# Reading the interface of a minibinder for a Streptomyces GH16 protein

A tryptophan, with its broad aromatic ring, marks the spot where a designed helix meets this GH16 domain-containing protein from an unclassified Streptomyces. All structures and effects on binding described here come from computation, and none has been observed experimentally.

Target sequence: MHIRMWRGPYGPVHSAAVVPKKLMGQRYGKYEERFRVSKPAVGYKSAHLLWPVVNDGCSEIDFPELEWTETIAAFTHPSDCSRQDAFDTGRRWTSWHTSTIEWRPGCVRYFLDGRLVGQSTRGIPDRPMTWVLQNEAALNGDRAAPNSWAQMDIAYVKGWTWG

Starting binder, 63 residues: MKYTEVFLYSSDKDLLASSKSVINTDDGLLVVGVEEDDTDVSDETRIQRRKDLFDLIEEAAKQ

Folding the sequences together gives this model.
């Protein structure tokens, strides 16, 4: 799958969110994708995440995330809306990577290329979530240049239930 | 308790991000186009954008 993002001479960044429908509303599970970004274009990012079905703005499991000019990160937003856990993989977006989220009762683990890069055990979400592979405009104040583009390639998307 | 595989997608499709479109792929993906003007947003605005996108996703998934 090749997701082309772009900005015209004026107006917004055009982005996309991809949702595996079969995985919607799972409580726990494993979530894996193999991806790369064509270039570290300023003004573009990913926020691939598990989002709570209740849609209350608390609880998130975010991986891979951040601006494509930065290194790949993971974030755990606890179910009580307290301070997030943050993990930097130190890896760039422009080479192929496999990200894996393992989410079970009381634990979230983040793997990049089979290596554990982060683990959270505090305030772990325990309610149904939906996996949303969202790409978007950068949130750090950087703006995509007029007539710019970047592309994310996803070789595969894979999901498991827990139980 | 264990992880059981239930989904695999590995298609070679091209998706051009387009304004506010909704596409169902034949392999069980929902694709939602998003348009964004601001790049330095408050956490409250970020969360509201996620809520709004999720409402679109939920509505589209009922089809």

That tryptophan is target W51, touched by binder R50 and F54. Elsewhere, the binder's first, second and fourth strands pair with target strands. Mutations always refer to the binder, and each round is compared with the reference, the best design so far, initially the starting binder.

## Round 1

What does V6E/E36K/K51Y do? Binder V6, in the first strand, touches target W160 and T161. Fourth-strand E36 lies near the like-charged target E136, and helix residue K51 meets target N55 and D56.

Prediction: Predicted affinity falls. E6 and K36 form salt bridges with target K22 and E136, and Y51 reaches target W51. However, binder R50 loses its links to target Q134 and E136, so the new charge pairs may come at the expense of existing ones.

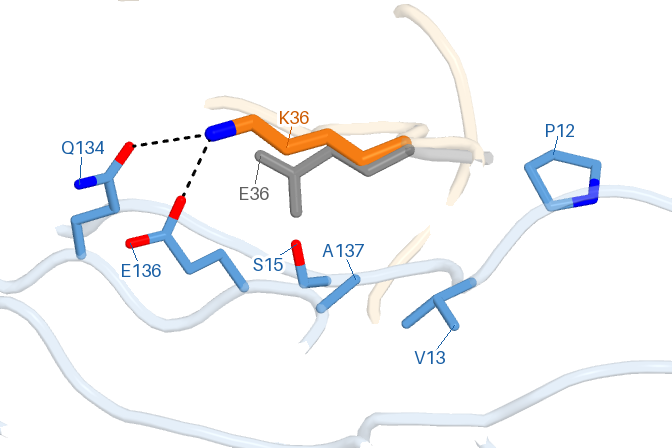
E36K near target Q134 and E136, with the old side chain gray, the new one orange and target residues blue. These views use one predicted model apiece and draw its polar contacts as dashes; the text counts only contacts that most of the models share.

## Round 2

How does G28P/V31S/V32A fare? In the fourth strand, G28 and V32 make backbone hydrogen bonds with target K21 and A17, while V31 only grazes the target.

Prediction: Predicted affinity holds roughly steady. P28 and A32 keep those bonds, suggesting that the main chain does the work here.

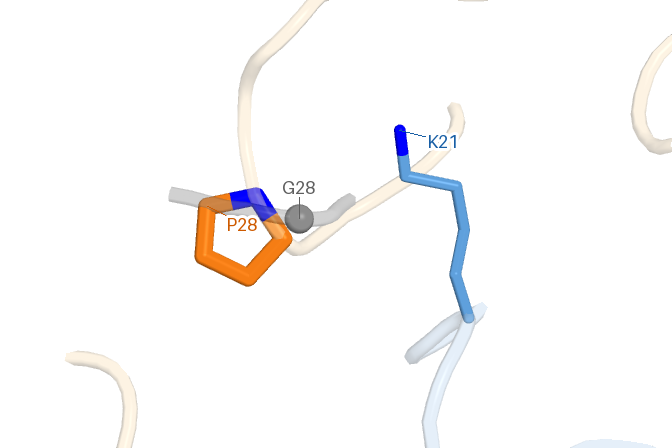
G28P beside target K21.

## Round 3

What follows from Y9W/N24W? First-strand Y9 touches target M1 and pairs with target V157. Third-strand N24 hydrogen-bonds to target K21.

Prediction: There is little change in predicted affinity. W9 adds contact with target I154 and Y156, and W24 rests against target K21 without the hydrogen bond. Extra aromatic surface brings no evident benefit.

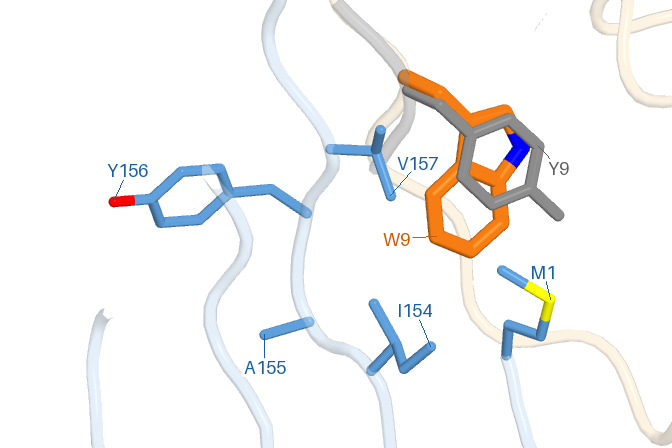
Y9W with target M1, I154, Y156 and V157.

## Round 4

What about L29Y/E36K? Fourth-strand L29 nestles against target M1, V18 and P20. E36 touches target E136 and hydrogen-bonds to the backbone of target A137.

Prediction: Predicted affinity falls sharply. Y29 keeps leucine's neighbors, but K36 retains only its backbone pairing with target V13, and binder R50 again loses its bond to target Q134. Lysine may disturb this polar cluster, though the tyrosine could also be responsible.

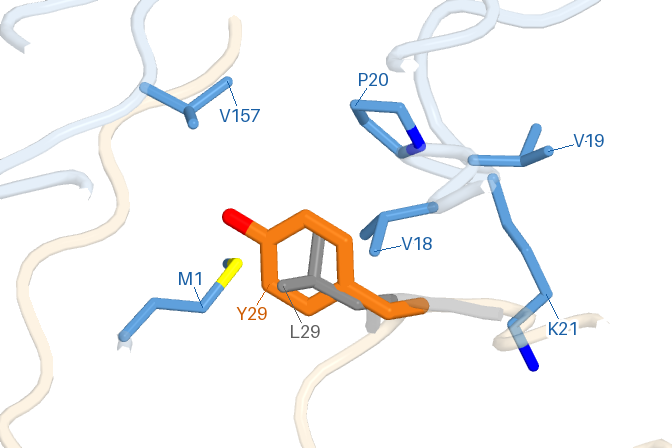
L29Y with target M1, V18 and P20.

## Round 5

Does M1Y/V32I make a difference? The binder's terminal M1 lies against target W162 and G163, and V32 pairs with target A17.

Prediction: The pair leaves predicted affinity about level. Both replacements keep these contacts, so position 32 seems to accept nonpolar side chains from alanine to isoleucine.

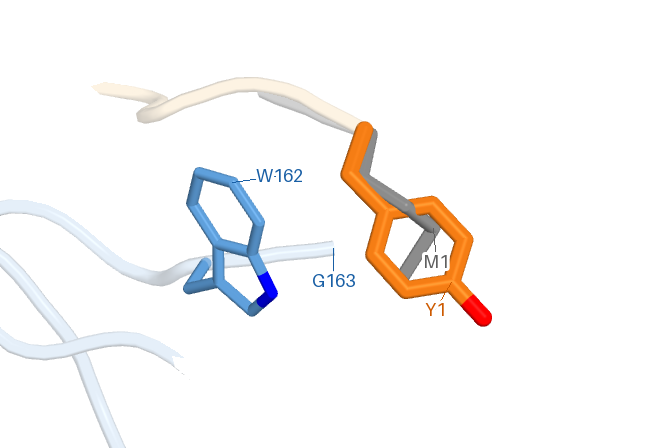
M1Y beside target W162 and G163.

## Round 6

What is the effect of Y3M/V34R? First-strand Y3 sits among target G29, K30, E102, W160 and W162. Fourth-strand V34 bonds through its backbone to target S15.

Prediction: Predicted affinity hardly moves. M3 loses target E102 but still touches the tryptophans, and R34 stays paired with target S15. A flexible hydrophobic side chain can apparently stand in for the ring.

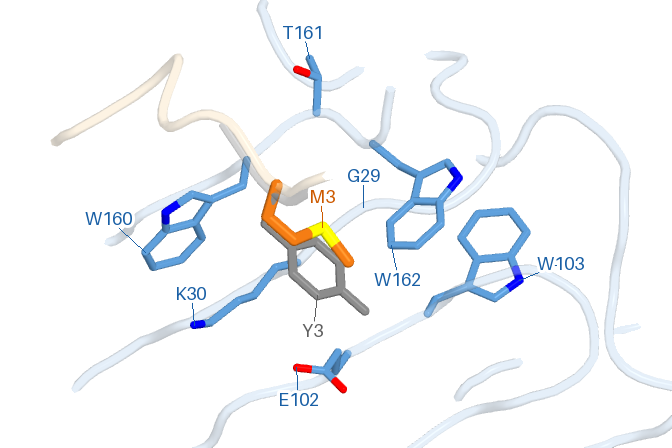
M3, from Y3M, among target G29, K30, W160 and W162.

## Round 7

How does the binder respond to D12N/L15N? Loop residue D12 hydrogen-bonds to target H2. Second-strand L15 touches target M1 and I3 and pairs with target H2 and R4.

Prediction: Predicted affinity is essentially unchanged. Both asparagines largely disengage, and neighboring backbone bonds disappear too. The contacts do not explain why this costs so little.

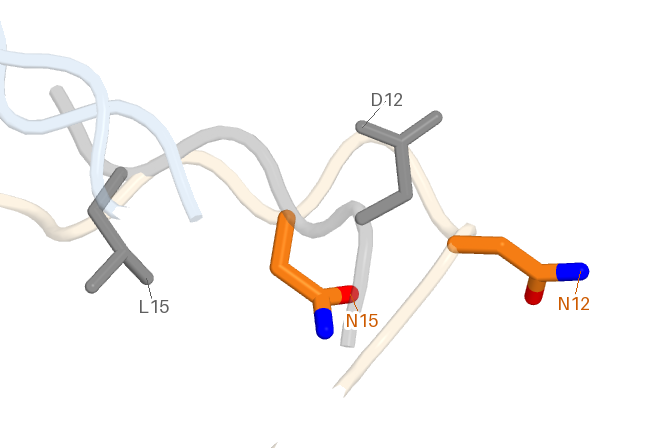
L15N and D12N, with the old binder laid onto the new pose and no target residue close enough to draw.

## Round 8

What happens with S19R/V32E/D40S? Loop residue S19 grazes target H14, V32 pairs with target A17, and loop residue D40 touches target G141.

Prediction: A large fall in predicted affinity follows. R19 and S40 make only glancing contact, while E32 loses the pairing that alanine and isoleucine preserved. A charge at 32 may unsettle the strand, but the mutation is not tested alone.

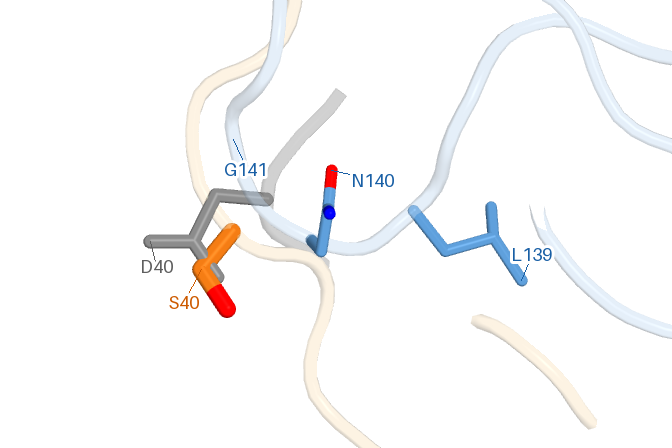
D40S near target L139, N140 and G141.

## Round 9

Where does E36D/E58R lead? E36 sits by target E136 and A137, and helix residue E58 just brushes target M24.

Prediction: Predicted affinity stays close to the reference. D36 keeps the bond to target A137 and adds one to target S15, while R58 bonds to the backbone of target V53. An acid at 36 appears acceptable despite the nearby negative charge.

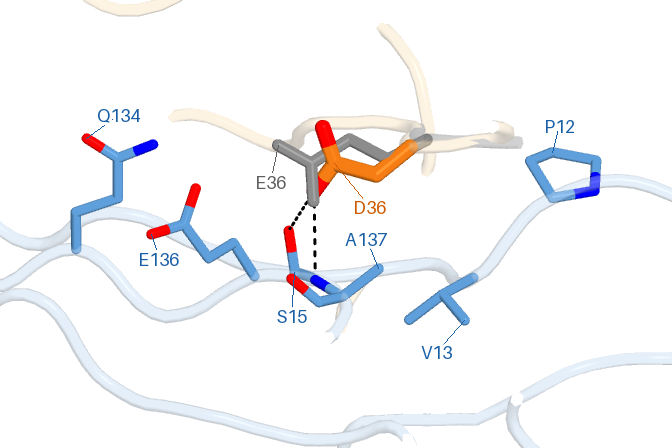
E36D with target S15, E136 and A137.

## Round 10

What comes of L53I/A61K? On the helix, L53 touches target A17 and Q134, and A61 touches target M24.

Prediction: No clear shift in predicted affinity emerges. I53 gives up target Q134, and K61 still meets target M24, plausibly through its aliphatic stem.

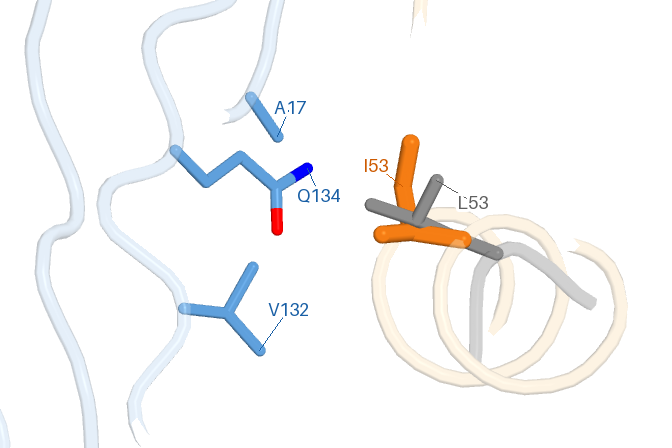
L53I with target A17, V132 and Q134.

## Round 11

How about M1S/S11V/D38N, all in loops? Binder M1 touches target W162 and G163, S11 pairs with target M1, and D38 skims target A137 and A138.

Prediction: Predicted affinity remains much the same. S1 keeps target W162, V11 keeps its pairing, and N38 bonds to the backbone of target G43 and A144. Added hydrogen bonds may achieve little where water competes for them.

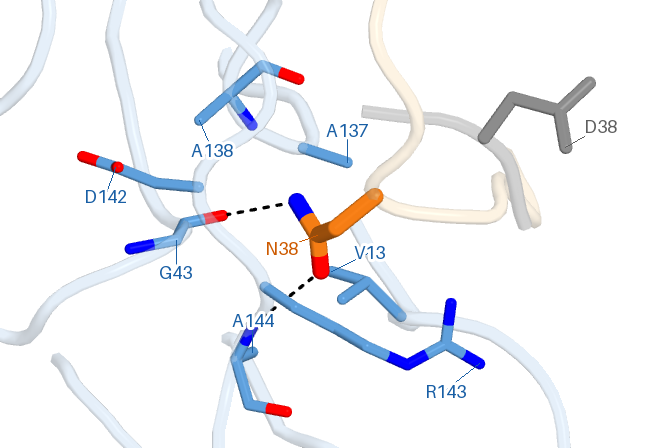
D38N with target G43, D142, R143 and A144.

## Round 12

What does D12S/G28L/L29W bring? D12 bonds to target H2, G28 pairs with target K21, and L29 contacts target M1, V18 and P20.

Prediction: Here predicted affinity falls. S12 loses its bond. L28 now lies against target V18 and P20, while W29 takes over binder L30's pairing with target V19. The strand appears to slip by a residue, perhaps because the new side chains fit poorly in the original alignment.

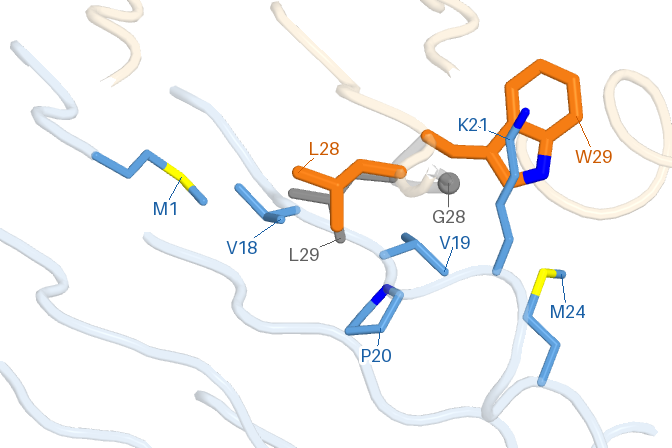
L29W and G28L near target V18, V19, P20 and K21, with the old binder laid onto the new pose.

## Round 13

What results from K13R/A17E/R50I? Loop residues K13 and A17 pair with target H2 and R4, respectively. R50 touches target W51, bonds to target Q134 and forms a salt bridge with target E136.

Prediction: Predicted affinity is about even with the reference. R13 and E17 lose their pairings, and I50 lies against target L49 and W51. Hydrophobic contact may compensate here. Losing R50's polar links therefore seems insufficient to explain rounds 1 and 4.

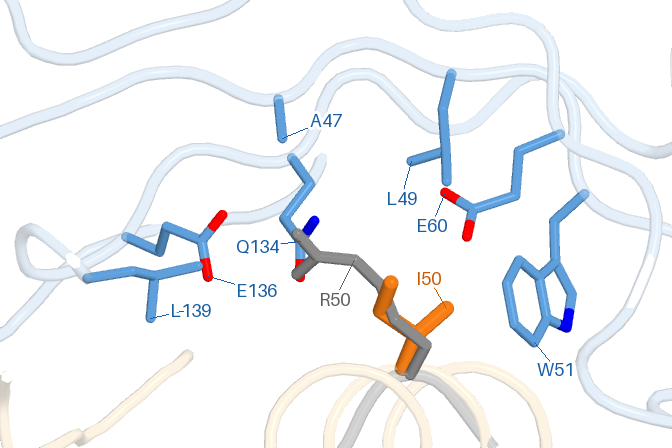
R50I with target L49, W51, Q134 and E136.

## Round 14

How does F7M/L29D/K51R compare? First-strand F7 contacts target P20, L23 and V157. L29 adjoins it on target P20, and K51 meets target N55 and D56.

Prediction: The combination makes predicted affinity fall. M7 loses target V157, D29 touches only target V18, and R51 loses target D56. Thinner coverage of the hydrophobic patch, plus a charge beside it, is a plausible cause.

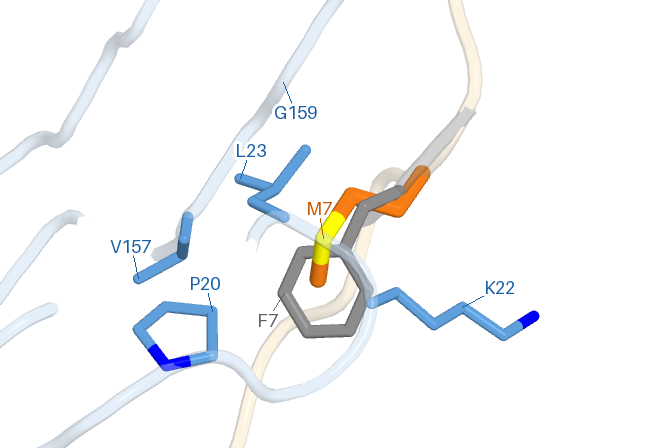
F7M with target P20, K22, L23 and V157.

## Round 15

What is expected of F7D/L30G? Besides its hydrophobic contacts, F7 pairs with target G159. Fourth-strand L30 pairs with target V19 and leans on target K21.

Prediction: Predicted affinity falls steeply. D7 loses all of phenylalanine's contacts, making only a backbone bond to target K22, and G30 keeps just its pairing. Aspartate is probably ill suited to this nonpolar surface, and glycine may also loosen the strand.

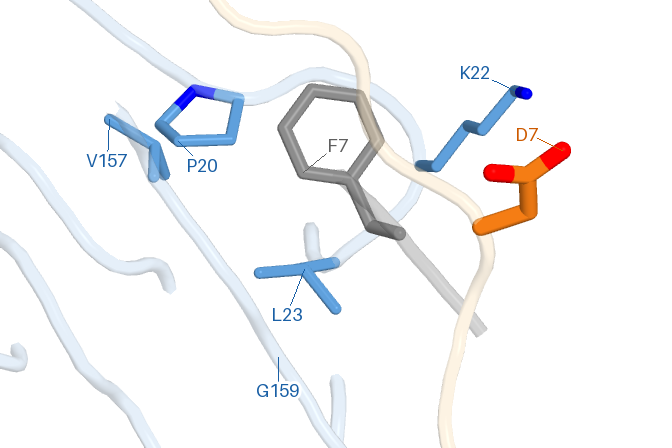
F7D with target P20, K22, L23 and G159.

## Round 16

What does L8F/E58Q change? First-strand L8 lies against target Y156 and K158, and E58 brushes target M24.

Prediction: Predicted affinity rises, and this design becomes the reference. F8 keeps the same partners, binder S10 gains contact with target A155 and Y156, and Q58 only grazes target V53. A ring may fit better between a tyrosine and a lysine stem, although removing the charge at 58 could contribute.

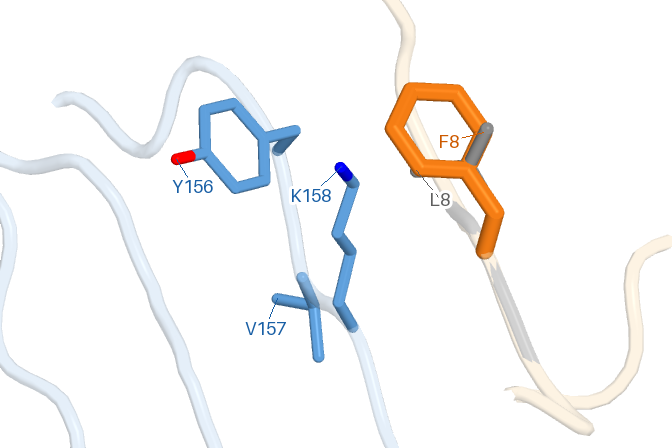
L8F beside target Y156 and K158.

## Round 17

How does L16F/T39V/R50Q perform? In the new reference, second-strand L16 touches target R4 and W6, and loop residue T39 skims target G141 and R143. R50 engages target W51, Q134 and E136.

Prediction: Predicted affinity shows no real change. F16 keeps only target R4, V39 rests on target R143, and Q50 retains target W51 and Q134. The salt bridge again looks dispensable.

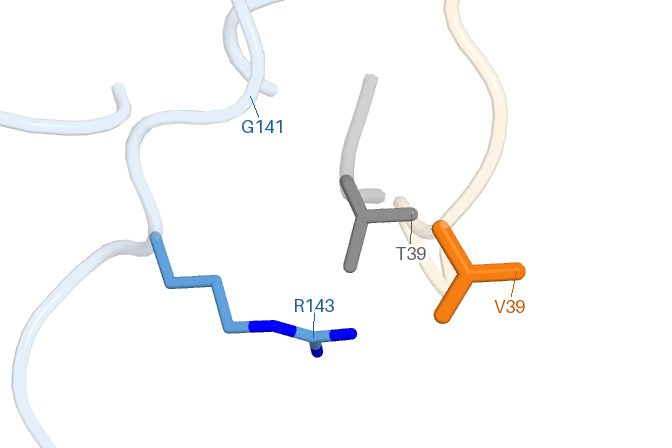
T39V with target G141 and R143.

## Round 18

What happens under L29F/K51Q? L29 still contacts target M1, V18 and P20, and K51 meets target N55 and D56.

Prediction: A fall in predicted affinity results. F29 additionally reaches target V157, while Q51 bonds to target N55 but loses target D56. Leucine may simply fit best at 29, or lysine may be preferred at 51; these rounds cannot separate the two.

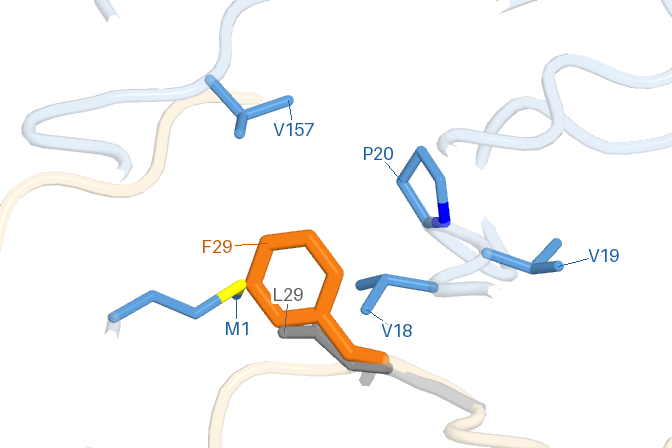
L29F with target M1, V18, P20 and V157.

## Round 19

What does Y3F/L15I/V34T do? Y3 lies between target K30, E102, W160 and W162, L15 touches target M1 and I3, and V34 pairs with target S15.

Prediction: Predicted affinity rises, making this the reference. F3 also reaches target W103 and R104, while I15 and T34 keep their backbone pairings. Without the hydroxyl, the ring may settle more snugly, and beta-branched isoleucine may steady the second strand. No single mutation can be credited.

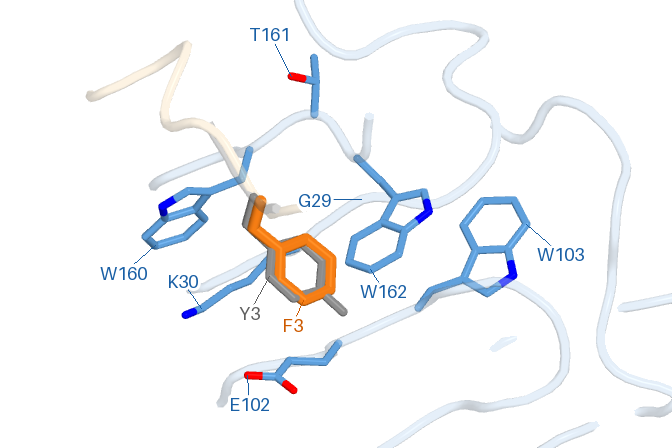
Y3F among target K30, E102, W103, W160 and W162.

## What this target wants

The best design carries Y3F/L8F/L15I/V34T/E58Q from rounds 16 and 19. Its predicted affinity is far above that of the starting binder, and its interface is modelled with confidence.

Final binder: MKFTEVFFYSSDKDILASSKSVINTDDGLLVVGTEEDDTDVSDETRIQRRKDLFDLIQEAAKQ

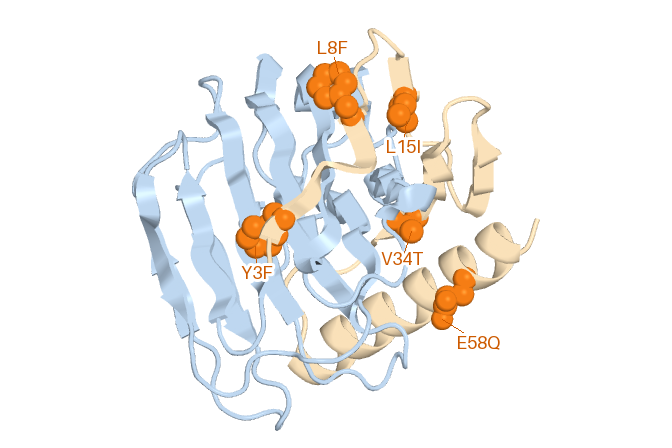
The final complex, with the target pale blue, the binder pale orange and side chains that differ from the start as orange spheres.

The predictions favor a binder that pairs its first strand with target V157 to G163 and its fourth with target V13 to K21. On that framework they favor phenylalanine at binder position 3 by target W160 and W162, at 7 by target P20 and L23, and at 8 by target Y156 and K158. They also favor retaining leucine at 29 and 30, a nonpolar residue at 32 and an acid at 36. Isoleucine at 15, threonine at 34 and glutamine at 58 belong to the improved combinations, though their individual value is unknown.

On the helix, F54 covers target W51 and V53 but is never varied. Lysine is the safest choice at 51, whereas position 50 tolerates isoleucine or glutamine, both still touching target W51.

The predictions disfavor an acid at 7 or 32, glycine at 30, lysine at 36, and aromatic or acidic replacements for L29. Each appears only alongside other mutations, so these warnings remain inferences.